Designing a minibinder against a bacterial VOC family protein

The target is a bacterial protein of the vicinal oxygen chelate (VOC) family, possibly one domain of a longer chain. Its site spans strands and adjoining loops, with many aliphatic, aromatic and proline residues.

Target sequence: MGRPVVHFEIGCRDKAKTGDFFSRLFDWQIQDAGPAGIIDTASGQGIAGHITALGHEPHNYTMFYVEVEDVQASLDKAVELGGAKVVGPIPIPTGTFAWFKDPEGNVIGLVKTNN

Starting binder, 94 residues: SSDFSSPEEFVEDFERFLERFEPYEPPEAGRHYRRVMRLVRRLLLGGDEDLEELFEEFMEALADAAPYISGAPGFIYYMEFMKFLEMVRERRRQ

Backbone model:
């Protein structure tokens, strides 16, 4: 069975400006969360995301997170298939996350949410 | 707040997270993490300091640390920190 995309992330330099842009364009609800803005699309469907402000290159990017049963196993398989580990696995209060690159260098997230 | 029984437990978890994340960032990241956590400790665990003035310093430190805390889970720790900070603010009003 395929694994779902459950979250998206937008990197930027200016969180307030980027958040205002998307709020005006798509009517997204964006909650201030320090270095990040938490996105609820307020559509009743799809997935949620967040904006992350970066102060270094590349500051602009988009990426998504795939929910898996075992972050380490999926990361190991990604490497076997020609990708590369970028970060993790690292525990967080809501679960575990990691980042990897596919063979073309696209950064993708992995997450396992605590039950 | 639901996963932590005390601000001390939260602070220890946050420090541990940053220690785990630091190797993936440039060498100067640790300096920024220590500055942020020192202010977090003063805000949540400190005494009679002016919380609003400290919070402004924390926000400046957080802005400076942003390039080194990029990644999905940063906002989770920020939201949890804010919950504990509001508890401190409430206690001082009493």
């Amino acid at each position: 069975m395929g694994r779902p995309v459950v979250h998206f992330e937008i990197g930027c330099r200016d969180k307030a400006k980027t958040g205002d842009f998307f709020s005006r364009l798509f009517d997204w609800q964006i909650q201030d969360a320090g270095p990040a803005g938490i996105i609820d699309t307020a559509s009743g469907q799809g997935i949620a995301g967040h904006i992350t402000a970066l102060g270094h290159e590349p500051h602009n990017y988009t990426m998504f997170y795939v929910e898996v049963e075992d972050v380490q196993a999926s990361l190991d398989k990604a490497v076997e298939l020609g990708g590369a580990k970028v970060v993790g696995p690292i525990p967080i209060p809501t679960g575990t996350f990691a980042w990897f690159k596919d063979p073309e260098g696209n950064v993708i997230g992995l997450v396992k949410t605590n039950n | 707040s639901s996963d932590f029984s005390s601000p001390e437990e939260f602070v220890e978890d946050f420090e541990r997270f940053l220690e785990r994340f630091e190797p993936y960032e440039p060498p100067e990241a640790g300096r920024h993490y220590r500055r942020v956590m020192r202010l977090v400790r003063r805000l949540l665990l400190g005494g009679d300091e002016d919380l609003e003035e400290l919070f402004e310093e924390f926000m400046e430190a957080l802005a400076d640390a942003a390039p080194y805390i990029s990644g999905a889970p940063g906002f989770i720790y920020y939201m949890e920190f804010m919950k504990f900070l509001e508890m401190v603010r409430e206690r001082r009003r009493q």

All structures and outcomes here are computed rather than measured, so even plausible effects on binding remain predictions. Each round mutates the reference, meaning the best binder so far, and is compared with it.

1. What does P67Q/Y78F do, changing a loop and helix 4? Prediction: The variant is far less likely to bind, by the model, and the start remains the reference. Binder Pro67 originally rests on target Gly55, and binder Tyr78 on target Ala33, Gly34 and Pro35. The variant cannot be placed reliably. Losing either the proline's rigidity or the tyrosine's hydroxyl could be responsible.

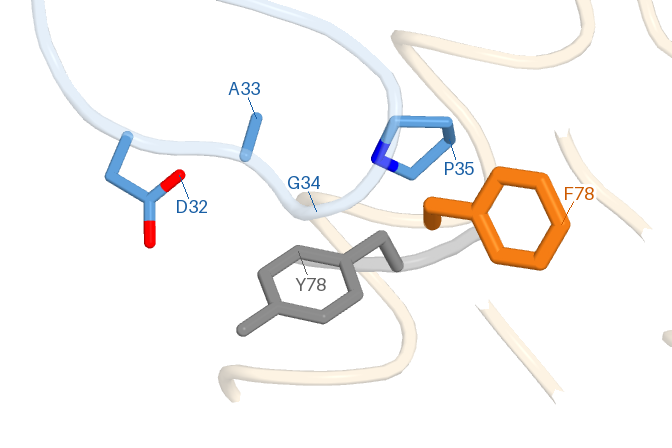
Y78F, overlaid on the reference pose near target Ala33, Gly34 and Pro35, with the old side chain gray, the new one orange and target residues blue. Each close-up shows one of several predicted models, with close polar atoms joined by dashes; the text follows the consensus of the predictions, so the two can differ.

2. How does F17M/I76S, in helices 1 and 4, fare? Prediction: By the model, binding becomes much less likely. In the reference, binder Phe17 lies against target Ile90, Ile92 and Phe97, while binder Ile76 meets target Pro93. No dependable complex emerges for the variant. Reduced nonpolar surface is a plausible cause, though neither mutation is isolated.

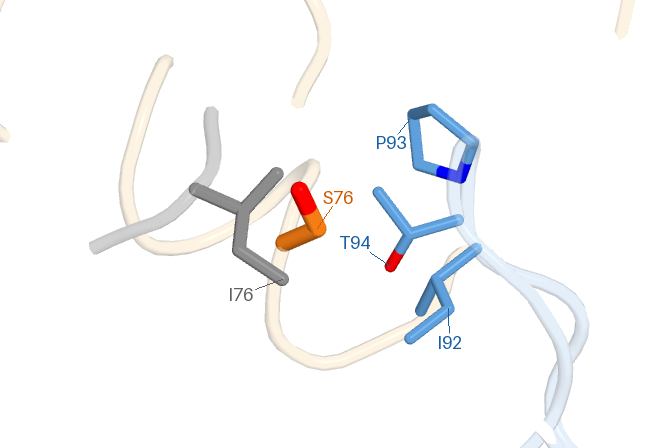
I76S beside target Ile92, Pro93 and Thr94.

3. What follows from R20V/A72N, in the same two helices? Prediction: This pair is also far less likely to bind. Binder Arg20 normally leans on target Ile90 and Pro91, and binder Ala72 on target Tyr65. Valine is shorter than arginine and asparagine more polar than alanine, but the variant's placement is too uncertain to show which matters.

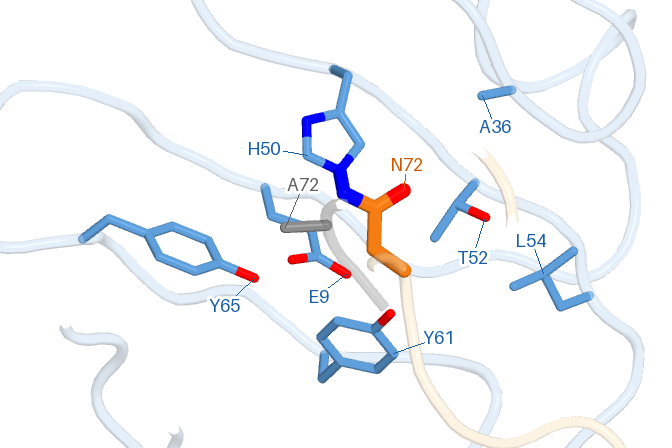
A72N with target His50, Thr52 and Tyr65.

4. What about G71N/A72I/I76A, all in helix 4? Prediction: The modelled chance of binding falls sharply. Binder Gly71 only grazes target Glu9, His50, Thr52 and Trp99 in the reference. The mutations add bulk there and beside target Tyr65, while trimming the side chain on target Pro93. Without a trustworthy structure, crowding and lost packing both remain possible.

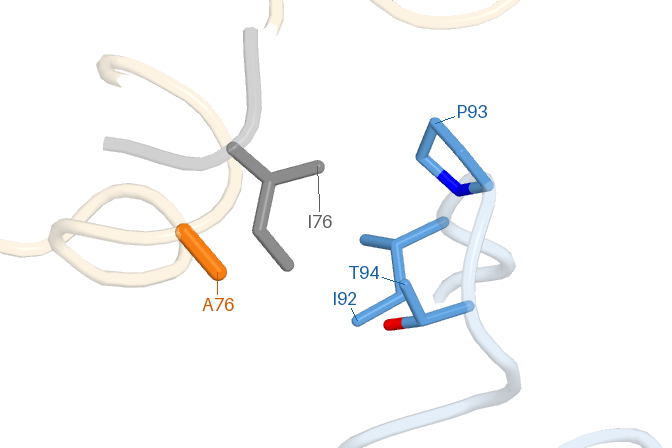
I76A, overlaid on the reference pose, near target Ile92, Pro93 and Thr94.

5. What happens with F75D alone, in helix 4? Prediction: The model finds the design far less likely to bind, so the start is still the reference. Binder Phe75 sits against target Ala36, Ile38 and His50, whereas the variant has no reliable pose. Burying aspartate's charge on this largely nonpolar patch is probably costly.

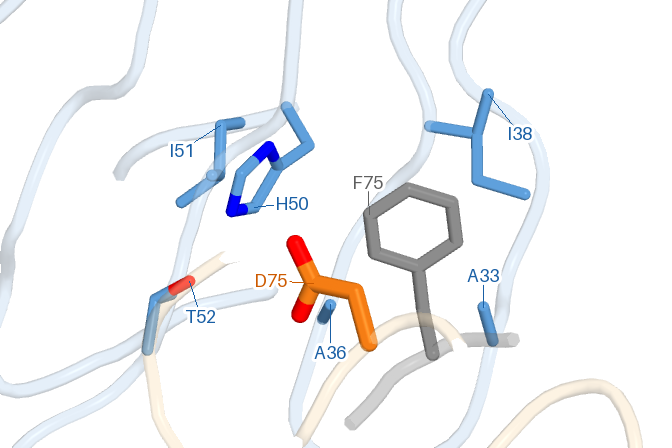
F75D, overlaid on the reference pose, facing target Ala36, Ile38 and His50.

6. How does A72L, in helix 4, compare? Prediction: It is more likely to bind, by the model, and becomes the reference. Binder Leu72 keeps alanine's contact with target Tyr65 and also reaches target His50, while binder Tyr77 picks up target Ile92. A longer nonpolar side chain seems to suit these rings. The similar isoleucine of round 4 came with other mutations, so it cannot be judged separately.

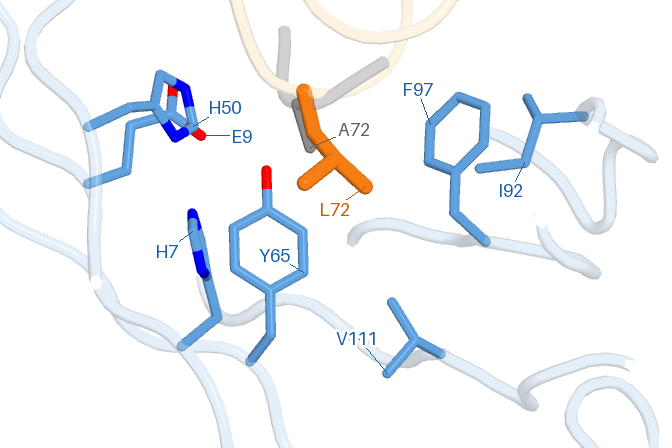
A72L among target His7, His50 and Tyr65.

7. What is the effect of D3F/F21M, in the N-terminal loop and helix 1? Prediction: Binding is more likely in the model, and both mutations carry forward. Binder Asp3 has no lasting contact, but Phe3 covers target Pro93 and Thr94. Binder Met21 retains target Val87, Ile90 and Phe97 while giving up Trp99, and binder Leu72 gains target His7. Aromatic rings often pack well on proline, although the gain belongs to the pair.

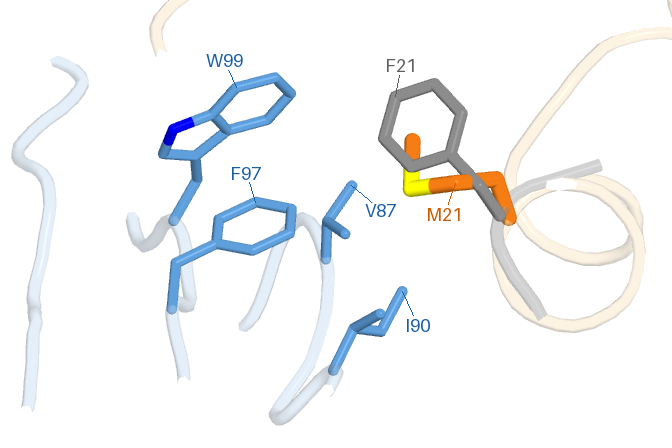
F21M beside target Val87, Ile90, Phe97 and Trp99.

8. Where does G71T/P73V, early in helix 4, leave the design? Prediction: It is less likely to bind, and the reference stands. Binder Thr71 settles against target Trp99, which binder position 73 loses as valine, keeping only target Phe97. Binder Leu72 also loses target His7 and Tyr65. The pair may shift how this helix is seated.

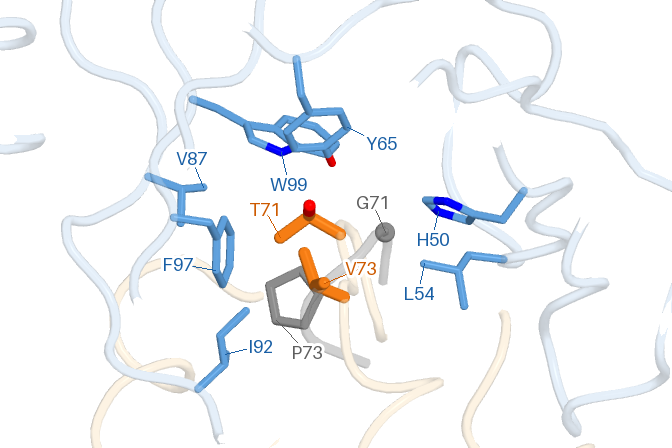
G71T/P73V near target Tyr65, Phe97 and Trp99.

9. What comes of M59E/S70P/F75A, spanning helix 3, a loop and helix 4? Prediction: The model rates this variant more likely to bind, making it the new reference. Binder position 70 moves from target Leu54 to Phe97 and Trp99, aromatic partners that suit proline. Binder Ala75 keeps target Ile38 but not Ala36, and Glu59 lacks methionine's faint touch on target Gly34. Binder Ala66 and Ile69 now meet target Pro35, and binder Pro67 forms a backbone hydrogen bond with target Gly55. Better seating of the loop may outweigh some lost packing elsewhere, but no single mutation can take the credit.

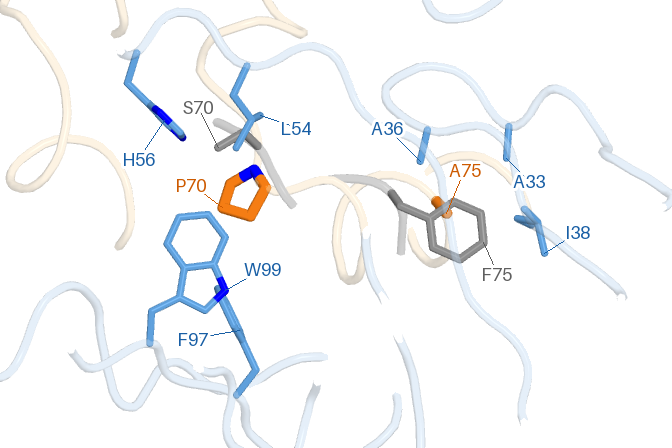
S70P/F75A with target Ala36, Ile38, Leu54, Phe97 and Trp99.

10. How does Y24F/G71P, in a loop and helix 4, turn out? Prediction: Binding is less likely, by the model. Without its hydroxyl, binder residue 24 loses the hydrogen bond to the backbone of target Gly88. Binder Pro71 presses on target Glu9, His50, Thr52, Leu54 and Trp99, where glycine makes light contact at most, yet the backbone hydrogen bonds from binder Pro67 to target Gly55 and binder Leu72 to target His50 disappear. The added packing apparently does not repay the lost bonds.

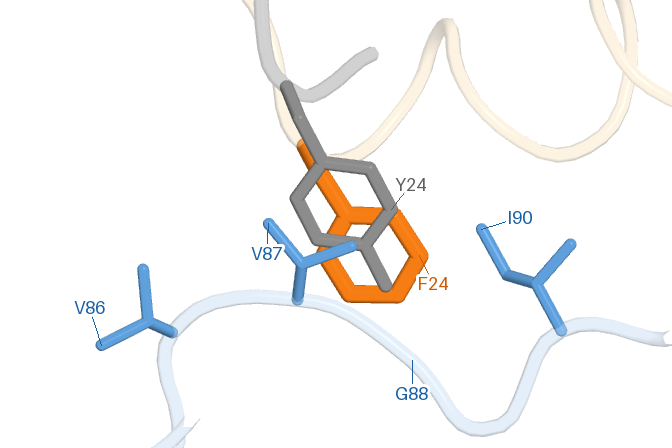
Y24F beside target Val86, Val87, Gly88 and Ile90.

11. What does F3L/M21L/A75V do, across the N-terminal loop and helices 1 and 4? Prediction: The design is less likely to bind than the reference. Binder Leu3 keeps target Pro93 but loses Thr94, and binder Leu21 keeps target Ile90 but loses Val87. Binder Val75 adds target His50 to Ile38, while the binder loop loses its bond to target Gly55 and Ile69's contact with target Pro35. Any of these shifts could contribute.

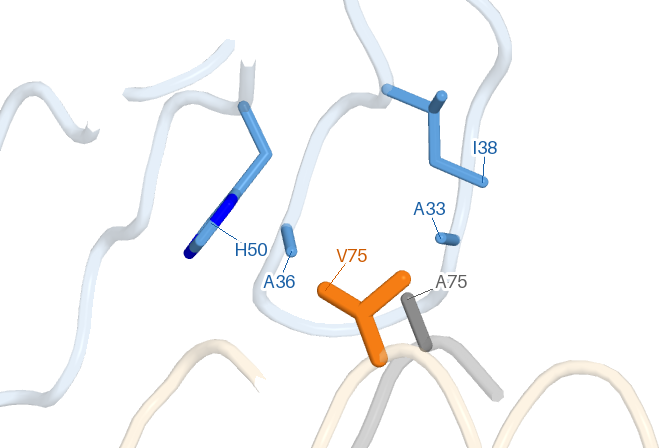
A75V facing target Ala33, Ala36, Ile38 and His50.

12. And F3L/M21L, with Ala75 left in place? Prediction: The variant is about as likely to bind as the reference, which is kept. The leucines again give up target Thr94 and Val87, but the bond to target Gly55 survives. Comparison with round 11 points to A75V as the liability there, perhaps because its branched side chain unsettles the nearby loop. Size alone is a doubtful explanation, since earlier references accommodate phenylalanine.

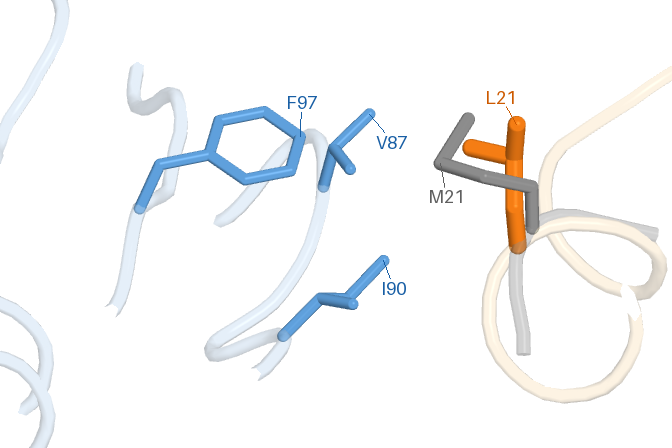
M21L near target Val87, Ile90 and Phe97.

13. What results from L72H, in helix 4? Prediction: The model makes binding less likely. Binder His72 preserves leucine's contact with target His7 and its backbone hydrogen bond to target His50, but no longer rests on target Tyr65. A flat, polar ring probably fills this space less well than leucine does.

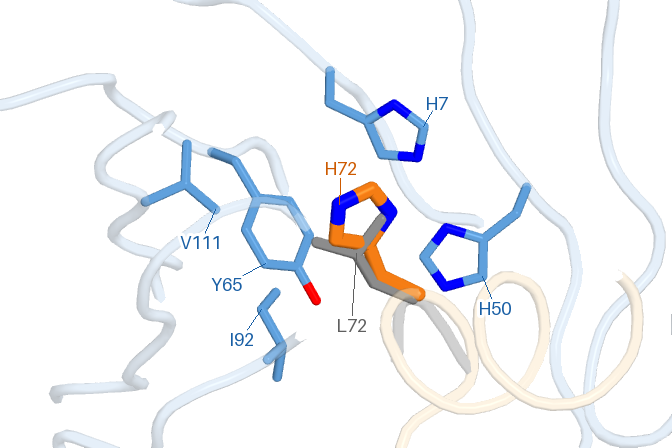
L72H among target His7, His50 and Tyr65.

14. How does the neighboring mutation P73I fare? Prediction: This design is far less likely to bind, by the model. Binder Ile73 touches target Ile92 and Phe97 just as proline does, so the local contacts do not explain the drop. Farther away, binder Ile69 loses target Pro35 and binder Met79 loses target Gln31. Proline may matter because it constrains the backbone near the start of helix 4.

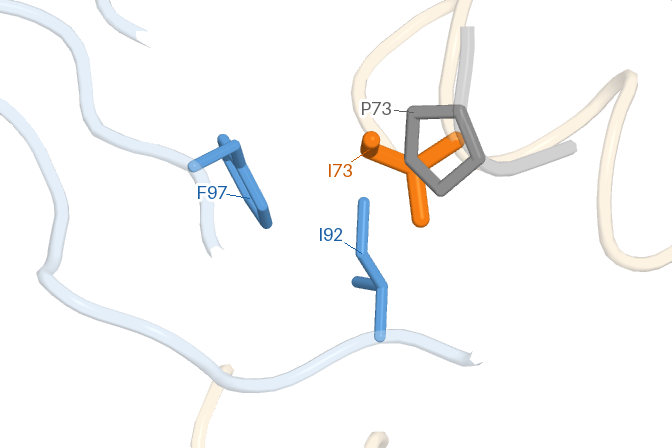
P73I against target Ile92 and Phe97.

15. What does R20L do in helix 1? Prediction: The computed likelihood of binding is essentially unchanged, and Arg20 stays. Binder Leu20 holds target Ile90 but releases Pro91, which binder Arg16 then engages through packing and a hydrogen bond to its backbone. That exchange may compensate, and a charge at position 20 appears unnecessary.

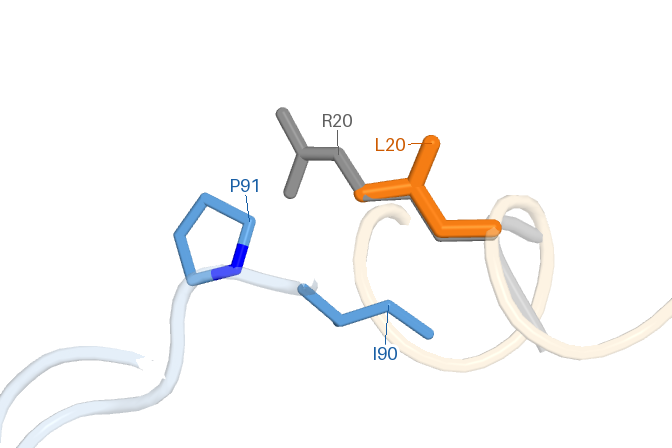
R20L beside target Ile90 and Pro91.

16. What happens when helix 4 carries G71P/A75V? Prediction: Binding becomes less likely in the model. Binder Pro71 makes the same broad contact as in round 10, and binder Val75 reaches target Ala33 as well as Ile38. Again the backbone hydrogen bonds to target Gly55 and His50 vanish. The repetition suggests that Pro71 disturbs this segment, though Val75 is itself suspect.

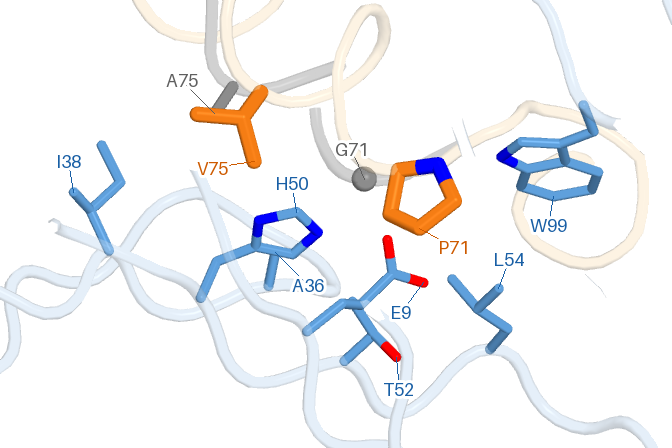
G71P/A75V with target Ile38, His50, Thr52, Leu54 and Trp99.

17. How does M21L/E25M, in helix 1 and the following loop, compare? Prediction: It is less likely to bind, by the model, and is not kept. Binder Leu21 retains target Ile90 but loses Val87, and binder position 25 has no stable contact before or after. Binder Tyr24 loses target Val86, and binder Leu62 and Ala66 lose target Pro35. Since M21L is tolerated in round 12, E25M may contribute indirectly, but the contacts do not show how.

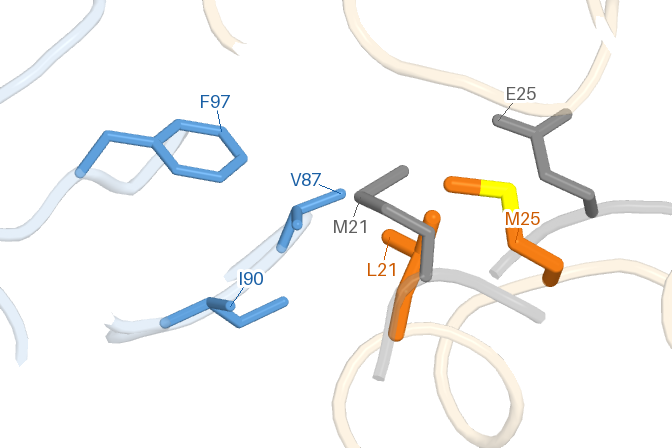
M21L/E25M with target Val87, Ile90 and Phe97.

The best design overall is the reference from round 9, carrying D3F/F21M/M59E/S70P/A72L/F75A. By the model, it is far more likely to bind than the start, and its interface is predicted with confidence.

Final sequence: SSFFSSPEEFVEDFERFLERMEPYEPPEAGRHYRRVMRLVRRLLLGGDEDLEELFEEFEEALADAAPYIPGLPGAIYYMEFMKFLEMVRERRRQ

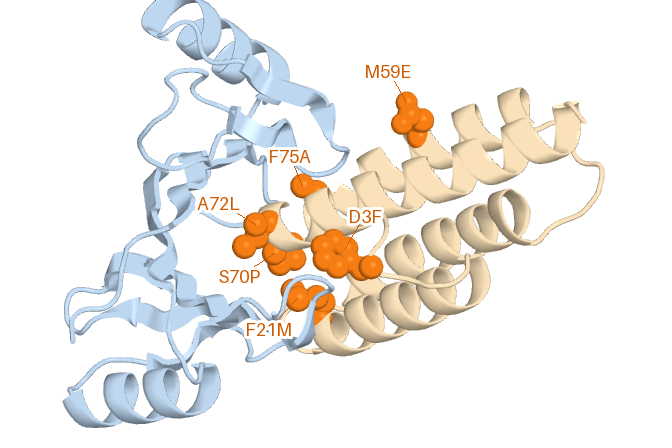
The whole final complex, with the target pale blue, the binder pale orange and side chains that differ from the start as orange spheres.

For this target, the predictions favor a mostly nonpolar interface supported by hydrogen bonds involving the backbone. The clearest preferences are in binder helix 4: leucine at 72, against target His7 and Tyr65, and proline at 73, against target Ile92 and Phe97. The best arrangement also has binder Pro70 on target Phe97 and Trp99, glycine at 71, and a small alanine at 75 over target Ile38, although these are judged only in combinations.

Around that center, binder Phe3, Phe17, Met21, Tyr24 and Ile76 cover the target stretch from Val86 to Thr94, with the tyrosine bonding to target Gly88. Binder Tyr78 and Met79 lie over target Ala33. Leucine is tolerated at binder position 20, and at 3 and 21 together.

The predictions disfavor aspartate or valine at binder position 75, histidine at 72, isoleucine at 73, and every tested combination that replaces Gly71. They also weigh against extra packing that comes at the cost of the backbone hydrogen bonds to target Gly55 and His50.